Reading a minibinder interface with L antigen family member 3

The target is L antigen family member 3 from Clupeocephala, possibly a single domain of it: MSLKSISANMLKKKKKMAEDVSGNNHAQQMLGFNLDVPFPSEREASIALNSLSPDREPRKGGITKELVAVGNVLSVRWTADEARVLRVSVGSFLDHLALVLETMEAFGPPIS

The starting design is a 64-residue minibinder: QSIEELLEELIEEAEGESPETALRILKKVIYIAKEEGDEEIFDRALTAFIRALRRRRRRRRRRQ

Predicted complex (target, then binder):
């Protein structure tokens, strides 16, 4: 039995356990929304990610927001219980994104 | 003490200030970093500046 075979078996068991614990969680109807924002560079996407990340825990449950930067693209994924909560969170994000874009334009491109 | 260390201290100081004061401090840090060619400080100060803008918006919403 190779080390790769052992590692693969452990990963498969870990994945199956996670699925079993979750049960039919995704059977519940959760609202989702995805947004991909391309930036002129990977560095600018990273600045945007760091600028838009929450600086404290959300005050209200029933919604999740995931931010990640892959290359020059900032990706945002929402999951929410209600359309109203989702719309508010998306709207707030778009307002803050506008601040980022305006600020980057005002100070010019990063130095290189 | 290097200019980079001074600029780092100013970024940290700005975190403890009102949003309006933070914006003034960080604008200066951004321009100095740009003149010095300090990419790391420029990025950090720009990030902090945007976060200060967010703080200012939160205070305005609280007042209703």
């Amino acid at each position: 039995m190779s080390l790769k075979s052992i590692s693969a078996n452990m990963l498969k068991k870990k994945k199956k356990m996670a699925e079993d614990v979750s049960g039919n969680n995704h059977a519940q109807q959760m609202l989702g929304f995805n947004l991909d924002v391309p930036f002129p560079s990977e560095r600018e996407a990273s600045i945007a990610l760091n600028s838009l990340s929450p600086d404290r825990e959300p005050r209200k449950g029933g919604i999740t927001k995931e931010l990640v930067a892959v290359g020059n693209v900032l990706s945002v994924r929402w999951t929410a219980d209600e359309a109203r909560v989702l719309r508010v969170s998306v709207g707030s994000f778009l307002d803050h994104l506008a601040l980022v874009l305006e600020t980057m334009e005002a100070f010019g491109p990063p130095i290189s | 003490q290097s200019i980079e260390e001074l600029l780092e201290e100013l970024i940290e100081e700005a975190e403890g200030e009102s949003p309006e004061t933070a914006l003034r401090i960080l604008k200066k840090v951004i321009y100095i970093a740009k003149e010095e060619g300090d990419e790391e400080i420029f990025d950090r100060a720009l990030t902090a500046f945007i976060r200060a803008l967010r703080r200012r918006r939160r205070r305005r919403r609280r007042r209703q």

The site on the target is largely helical, with hydrophobic Ile47, Leu99, Val100 and Phe107, polar Asn50, Ser51 and Thr103, and charged Arg43. Loops add Ser53, Asp55 and the stretch from Gly108 to Ile111. The binder meets this surface with its second and third helices. Every structure here is computed, and every binding outcome is inferred from those models rather than measured.

Each variant is compared with the baseline, the best design so far. Mutations are always in the binder, and target residues are marked as such.

1. What happens with Lys34 to Phe, Phe42 to Ile and Ile50 to Thr together? Lys34 hydrogen-bonds to the backbone of target Phe107 and touches target Ile111. Phe42 rests on target Pro110 and Ile111, and Ile50 on target Ser51, Val100 and Thr103. Prediction: the combination is strongly deleterious. The model cannot place the binder reliably, and with three positions altered, no single mutation can be blamed.

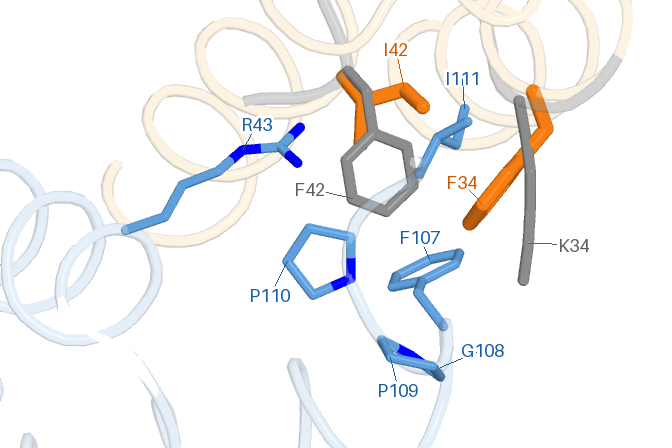
Lys34 to Phe and Phe42 to Ile, overlaid on the baseline pose near target Phe107, Pro110 and Ile111, with old side chains gray, new ones orange and target residues blue. The close-ups each come from a single predicted structure, whose polar contacts are dashed; the text goes by what most predictions agree on, which may be fewer bonds.

2. How does Ile30 to Val fare? Ile30, in helix 2, lies against target Phe107. Prediction: the change is neutral, and the baseline stays. Valine still reaches the ring, so the extra carbon of isoleucine appears dispensable.

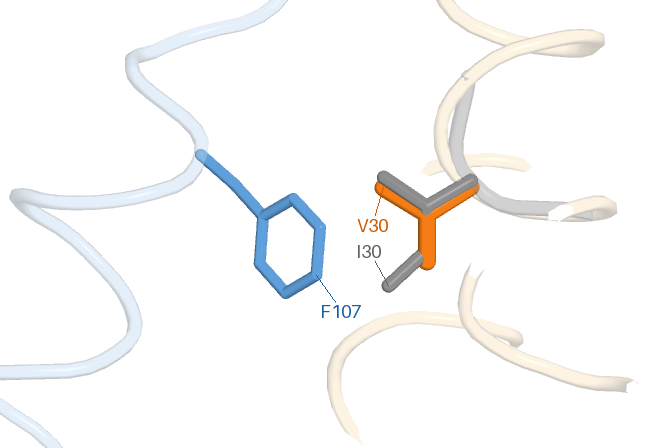
Ile30 to Val beside target Phe107.

3. What does Leu53 to Gln do? Leu53, in helix 3, makes a hydrophobic contact with target Leu99. Prediction: computed binding goes down. Glutamine keeps that contact and adds a hydrogen bond to target Thr103, while binder Phe42 loses touch with target Ile111. A polar amide is probably a poorer partner for leucine, even with the new bond.

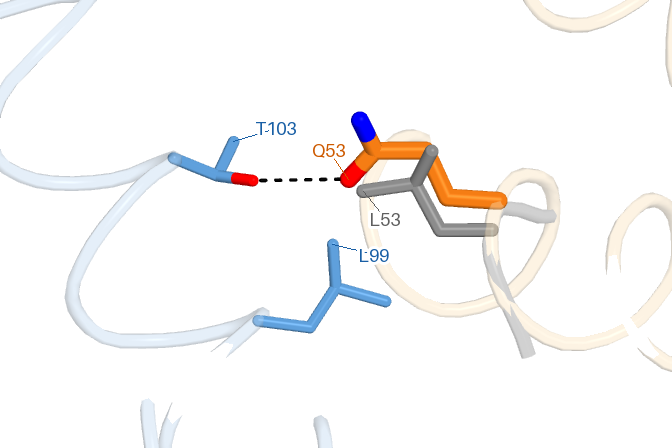
Leu53 to Gln with target Leu99 and Thr103.

4. What about Ile30 to Leu, Lys34 to Leu and Leu46 to Val? All three original residues contact target Phe107, with Lys34 also reaching target Ile111 and Leu46 target Ile47. Prediction: this variant is far less likely to bind, by the model. The binder takes a different pose, with Leu30 grazing target Leu94, Leu34 on target Ala83 and Arg87, and Val46 on target Phe33 and Leu35. Together, the mutations may undo the fit around target Phe107.

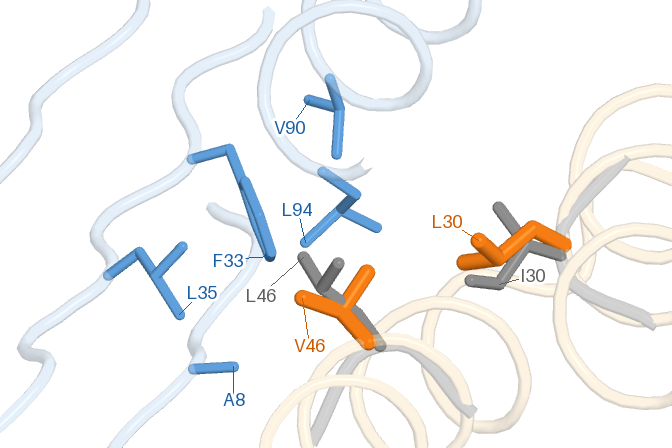
Leu46 to Val and Ile30 to Leu near target Phe33, Leu35 and Leu94, with the baseline binder overlaid on the variant's pose.

5. What follows from Asp43 to Glu? Binder Asp43, in helix 3, forms a salt bridge with target Arg43 and touches target Ile47. Prediction: the effect is strongly negative. Glutamate still touches target Ile47 but hydrogen-bonds to target Ser46, leaving the salt bridge to binder Glu39. Binder Arg51 and Arg54 lose their hydrogen bonds to target Ser53, and Arg51 its salt bridge to target Asp55. The charge is unchanged, so the added length is the likely problem.

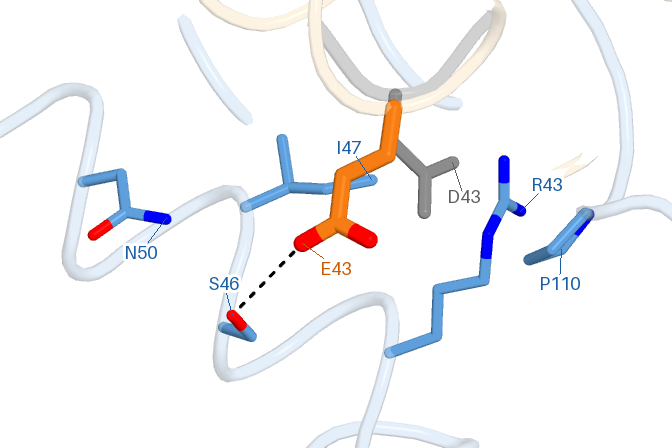
Asp43 to Glu among target Arg43, Ser46 and Ile47.

6. How do Ile30 to Val, Glu39 to Ala and Thr47 to Val combine? Ile30 touches target Phe107, Glu39 target Arg43 and Ile111, and Thr47 target Asn50. Prediction: computed binding goes up, and all three enter the baseline. Val30 keeps its contact, the Ala39 backbone hydrogen-bonds to target Arg43, and Val47 meets target Ile47 as well as Asn50. Trading a hydroxyl for a methyl beside an isoleucine plausibly helps, but neither Ala39 nor Val47 is tested alone.

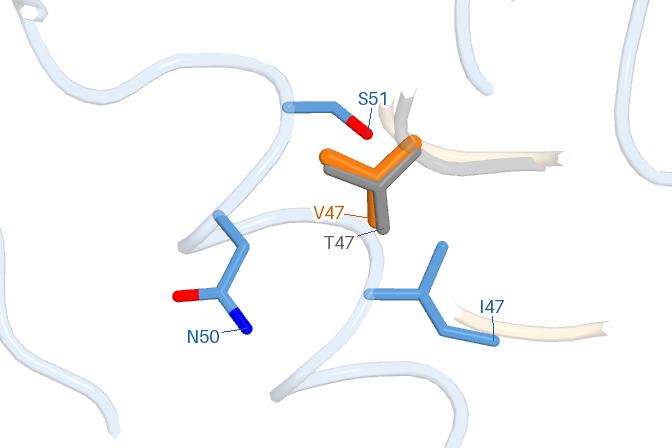
Thr47 to Val with target Ile47, Asn50 and Ser51.

7. Where does Val30 to Leu lead? Val30 sits against target Phe107. Prediction: the mutation destabilizes the complex. Leucine also touches the ring, but binder Tyr31 no longer does, and a new salt bridge from binder Arg61 to target Asp95 does not compensate. Since isoleucine and valine perform alike, this spot may prefer a side chain branched near the backbone.

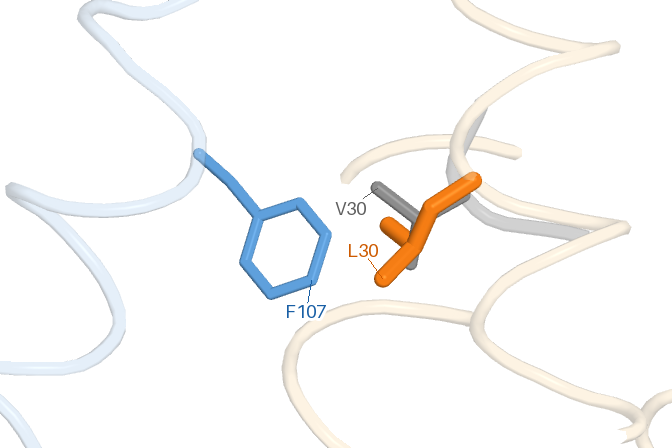
Val30 to Leu next to target Phe107.

8. What is the effect of Phe42 to Asp? In this baseline, Phe42 of helix 3 leans on target Ile111. Prediction: the swap is deleterious. Aspartate still touches that residue, but binder Lys34 loses its hydrogen bond to target Phe107. A small charged group probably covers this hydrophobic loop less well than an aromatic ring.

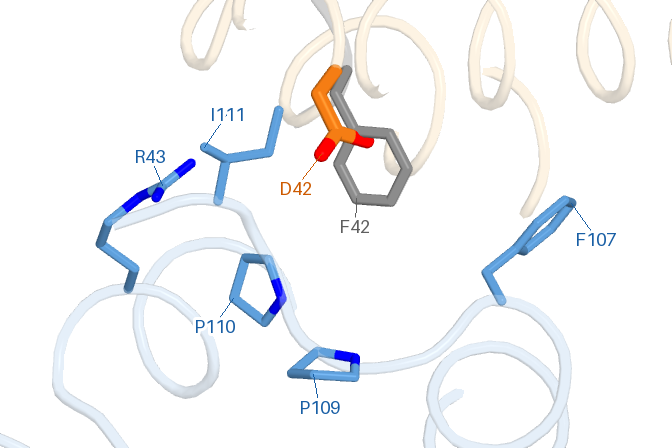
Phe42 to Asp near target Phe107, Pro110 and Ile111.

9. And Asp43 to Asn? The binder's aspartate pairs with target Arg43 and touches target Ile47. Prediction: computed binding drops sharply. Asparagine, nearly the same shape but uncharged, retains only the contact with target Ile47. Taken with the glutamate variant, this suggests that both charge and length matter.

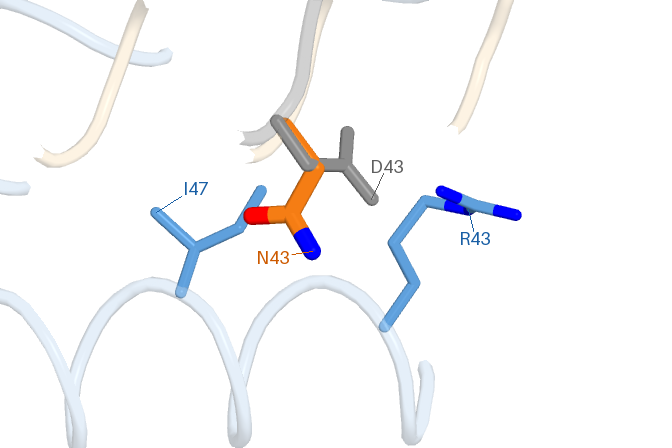
Asp43 to Asn with target Arg43 and Ile47.

10. What comes of Leu46 to Lys? Leu46, in helix 3, contacts target Ile47 and Phe107. Prediction: the mutation is beneficial and joins the baseline. Lysine gives up target Ile47 but stays against Phe107 and hydrogen-bonds to the backbone of target Gly108. Binder Arg54 gains a hydrogen bond to target His96, and Arg57 a contact with target Leu99. Lysine likely suits this junction of helix and loop because its carbon chain can cover the ring while its amine reaches a carbonyl.

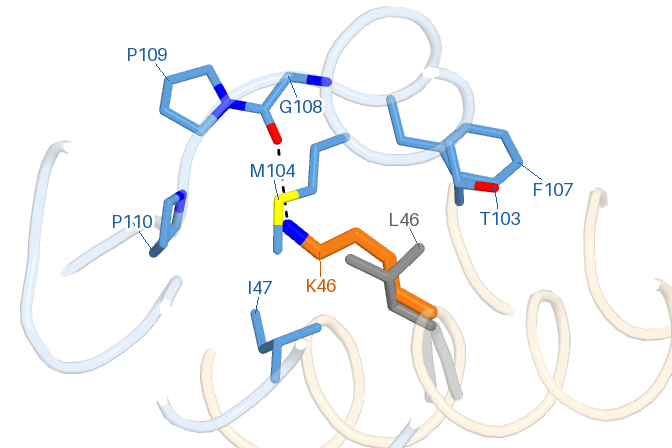
Leu46 to Lys among target Ile47, Phe107 and Gly108.

11. What does Ile50 to Thr do alone? Ile50 nestles among target Ser51, Val100 and Thr103, in the middle of the site. Prediction: the variant is much less likely to bind, and the model finds no dependable pose. Threonine is smaller and polar, so it probably fills this spot poorly and buries a hydroxyl near a valine.

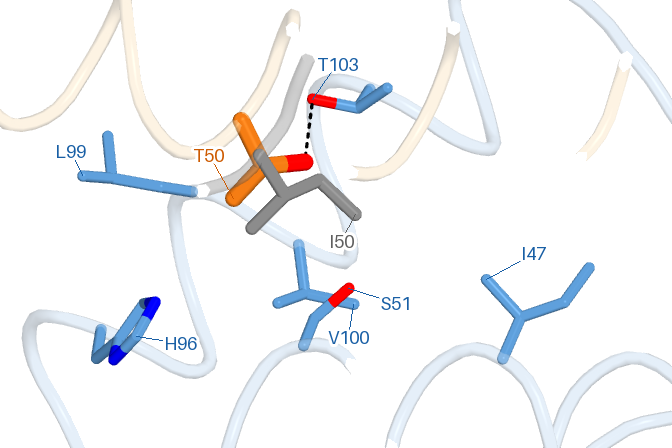
Ile50 to Thr with target Ser51, Val100 and Thr103.

12. How does the model treat Phe49 to Met? Phe49, in helix 3, lies against target Thr103 and Phe107. Prediction: the complex is strongly destabilized, and the binder's position becomes uncertain. Methionine is hydrophobic too, so the rigid, flat ring may be what counts.

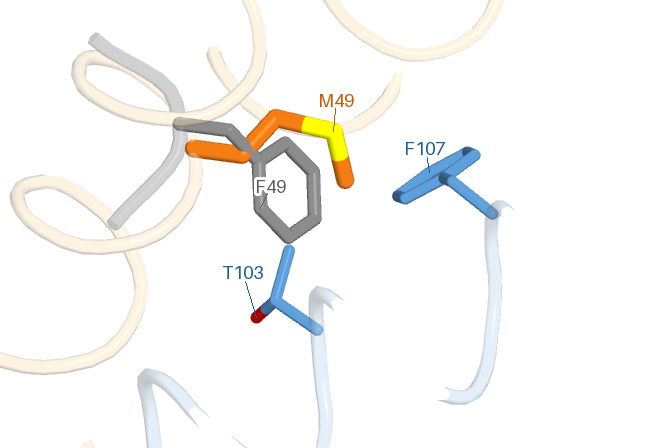
Phe49 to Met beside target Thr103 and Phe107.

13. What about Ile50 to Ser, Leu53 to Arg and Arg58 to Lys? Ile50 touches target Ser51, Val100 and Thr103, Leu53 touches target Leu99, and Arg58 forms a salt bridge with target Asp55. Prediction: the effect is strongly negative. No trustworthy pose emerges. That fits the earlier polar replacements at binder positions 50 and 53, though the three contributions cannot be separated.

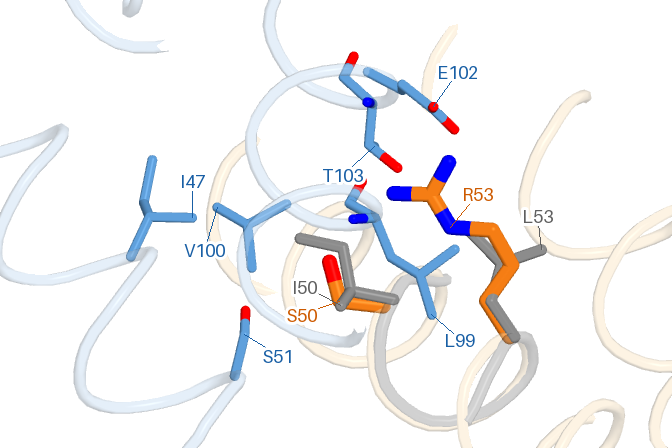
Ile50 to Ser and Leu53 to Arg, overlaid on the baseline pose near target Ser51, Leu99, Val100 and Thr103.

14. How does Leu53 to Ala turn out? The binder's leucine rests on target Leu99. Prediction: computed binding falls. Alanine still touches it, while binder Arg54 loses its hydrogen bond to target His96. With the glutamine result, this suggests that the position needs bulk as well as nonpolar character.

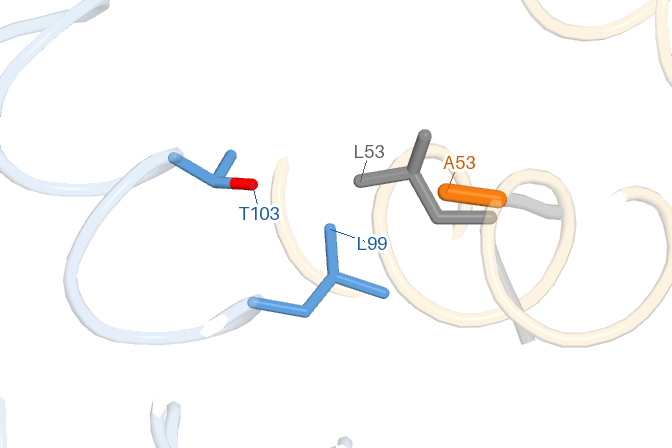
Leu53 to Ala near target Leu99 and Thr103.

15. What happens with Lys34 to Ile? Lys34, in helix 2, donates a hydrogen bond to the backbone of target Phe107. Prediction: the mutation is highly deleterious, leaving no convincing pose. Isoleucine cannot make that bond, and neither could the phenylalanine or leucine tried earlier in combinations. The amine probably anchors the binder at the end of the target helix.

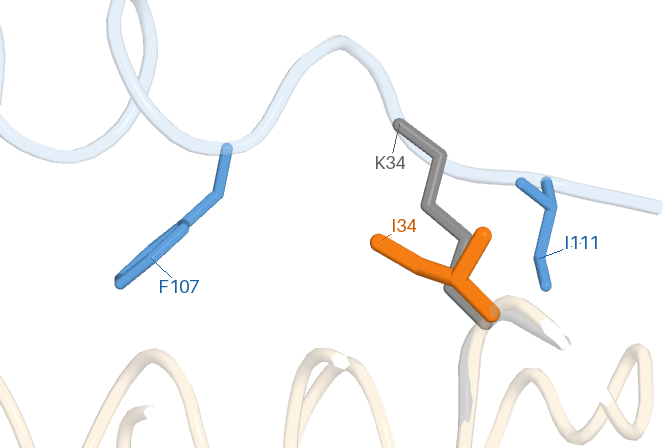
Lys34 to Ile, overlaid on the baseline pose near target Phe107 and Ile111.

16. What results from Tyr31 to Phe, Phe49 to Tyr and Leu53 to Asn? Tyr31 and Phe49 both touch target Phe107, Phe49 also meets target Thr103, and Leu53 meets target Leu99. Prediction: computed binding goes down steeply. Phe31 makes no consistent contact, Tyr49 keeps only target Phe107, and Asn53 stays by target Leu99. Binder Arg54 trades its hydrogen bond to target Ser51 for one to target Ser92. Poorer hydrophobic packing is a plausible cause, but no mutation is isolated.

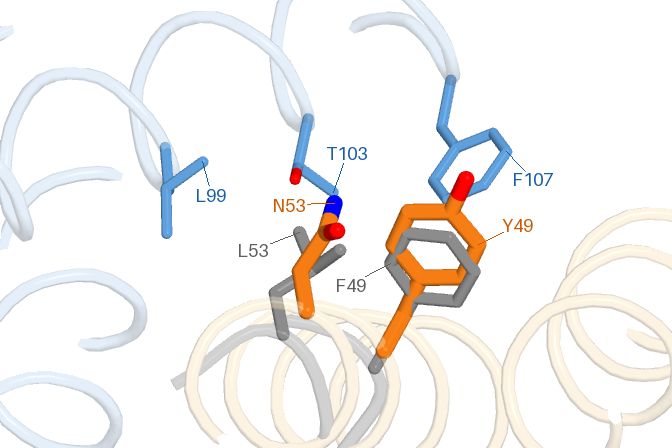
Phe49 to Tyr and Leu53 to Asn with target Leu99, Thr103 and Phe107.

17. Where does Arg57 to Leu take the design? Arg57, late in helix 3, lies against target Leu99. Prediction: the effect is positive, and Leu57 is carried forward. It only brushes target Asp95, His96 and Leu99, so the contacts do not explain the gain. Removing one charge from a crowded run of arginines may steady the helix.

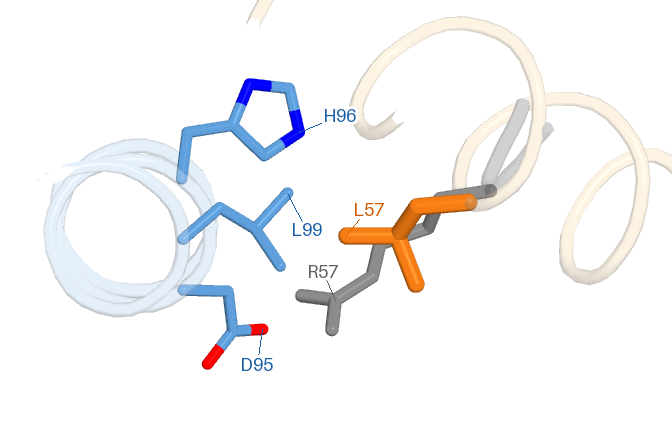
Arg57 to Leu near target Asp95, His96 and Leu99.

18. What does Arg54 to Lys do? Arg54 hydrogen-bonds to target His96 and to the backbones of target Ser51 and Ser53, and touches target Leu52. Prediction: computed binding is essentially unchanged, so arginine stays. Lysine keeps the bond to target Ser51 and still touches His96, while binder Arg51 loses its salt bridge to target Asp55. Some of this polar network appears expendable.

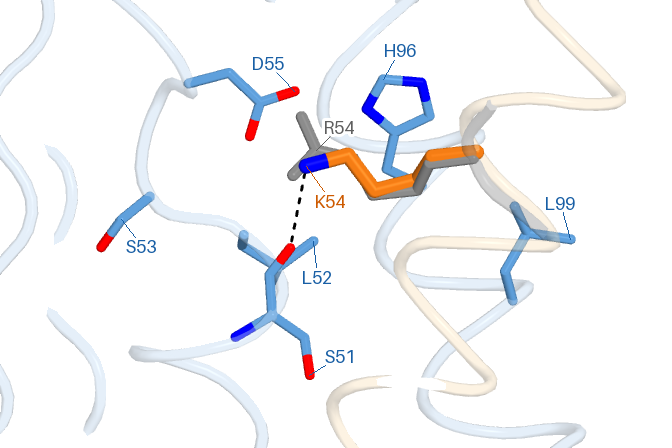
Arg54 to Lys among target Ser51, Ser53, Asp55 and His96.

The best design overall comes from variant 17 and carries Ile30 to Val, Glu39 to Ala, Leu46 to Lys, Thr47 to Val and Arg57 to Leu. It is predicted to bind far better than the starting design, with a confidently modelled interface.

Its sequence is: QSIEELLEELIEEAEGESPETALRILKKVVYIAKEEGDAEIFDRAKVAFIRALRRRLRRRRRRQ

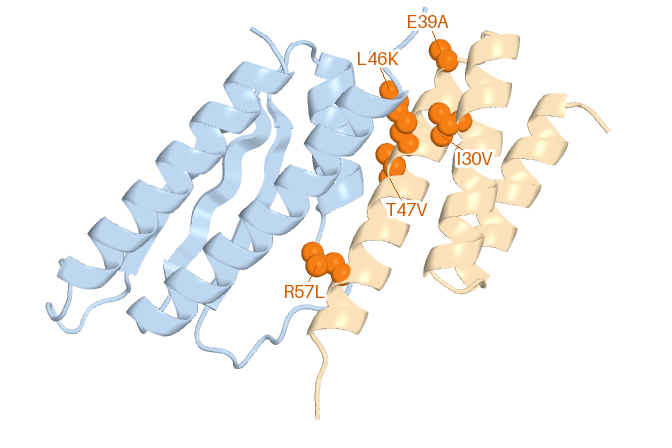
The final complex, with the target pale blue, the binder pale orange and side chains that differ from the start as orange spheres.

What does this target want from a binder? The predictions favor a well-fitted hydrophobic core: binder Ile50 against target Val100 and Thr103, Phe49 against target Phe107, Leu53 against target Leu99, and Phe42 against target Pro110 and Ile111. Valine or isoleucine suits binder position 30.

Around that core, they favor precise polar partners: binder Lys34 and Lys46 for the backbone of target Phe107 and Gly108, and a short, charged Asp43 for target Arg43. Binder position 54 accepts arginine or lysine, leucine beats arginine at 57, and Ala39 and Val47 are supported only as part of a combination.

By the same predictions, avoid smaller or polar residues at binder positions 42, 50 and 53, methionine at 49, leucine at 30 and hydrophobic residues at 34. At binder position 43, even the seemingly conservative glutamate and asparagine carry a large predicted cost.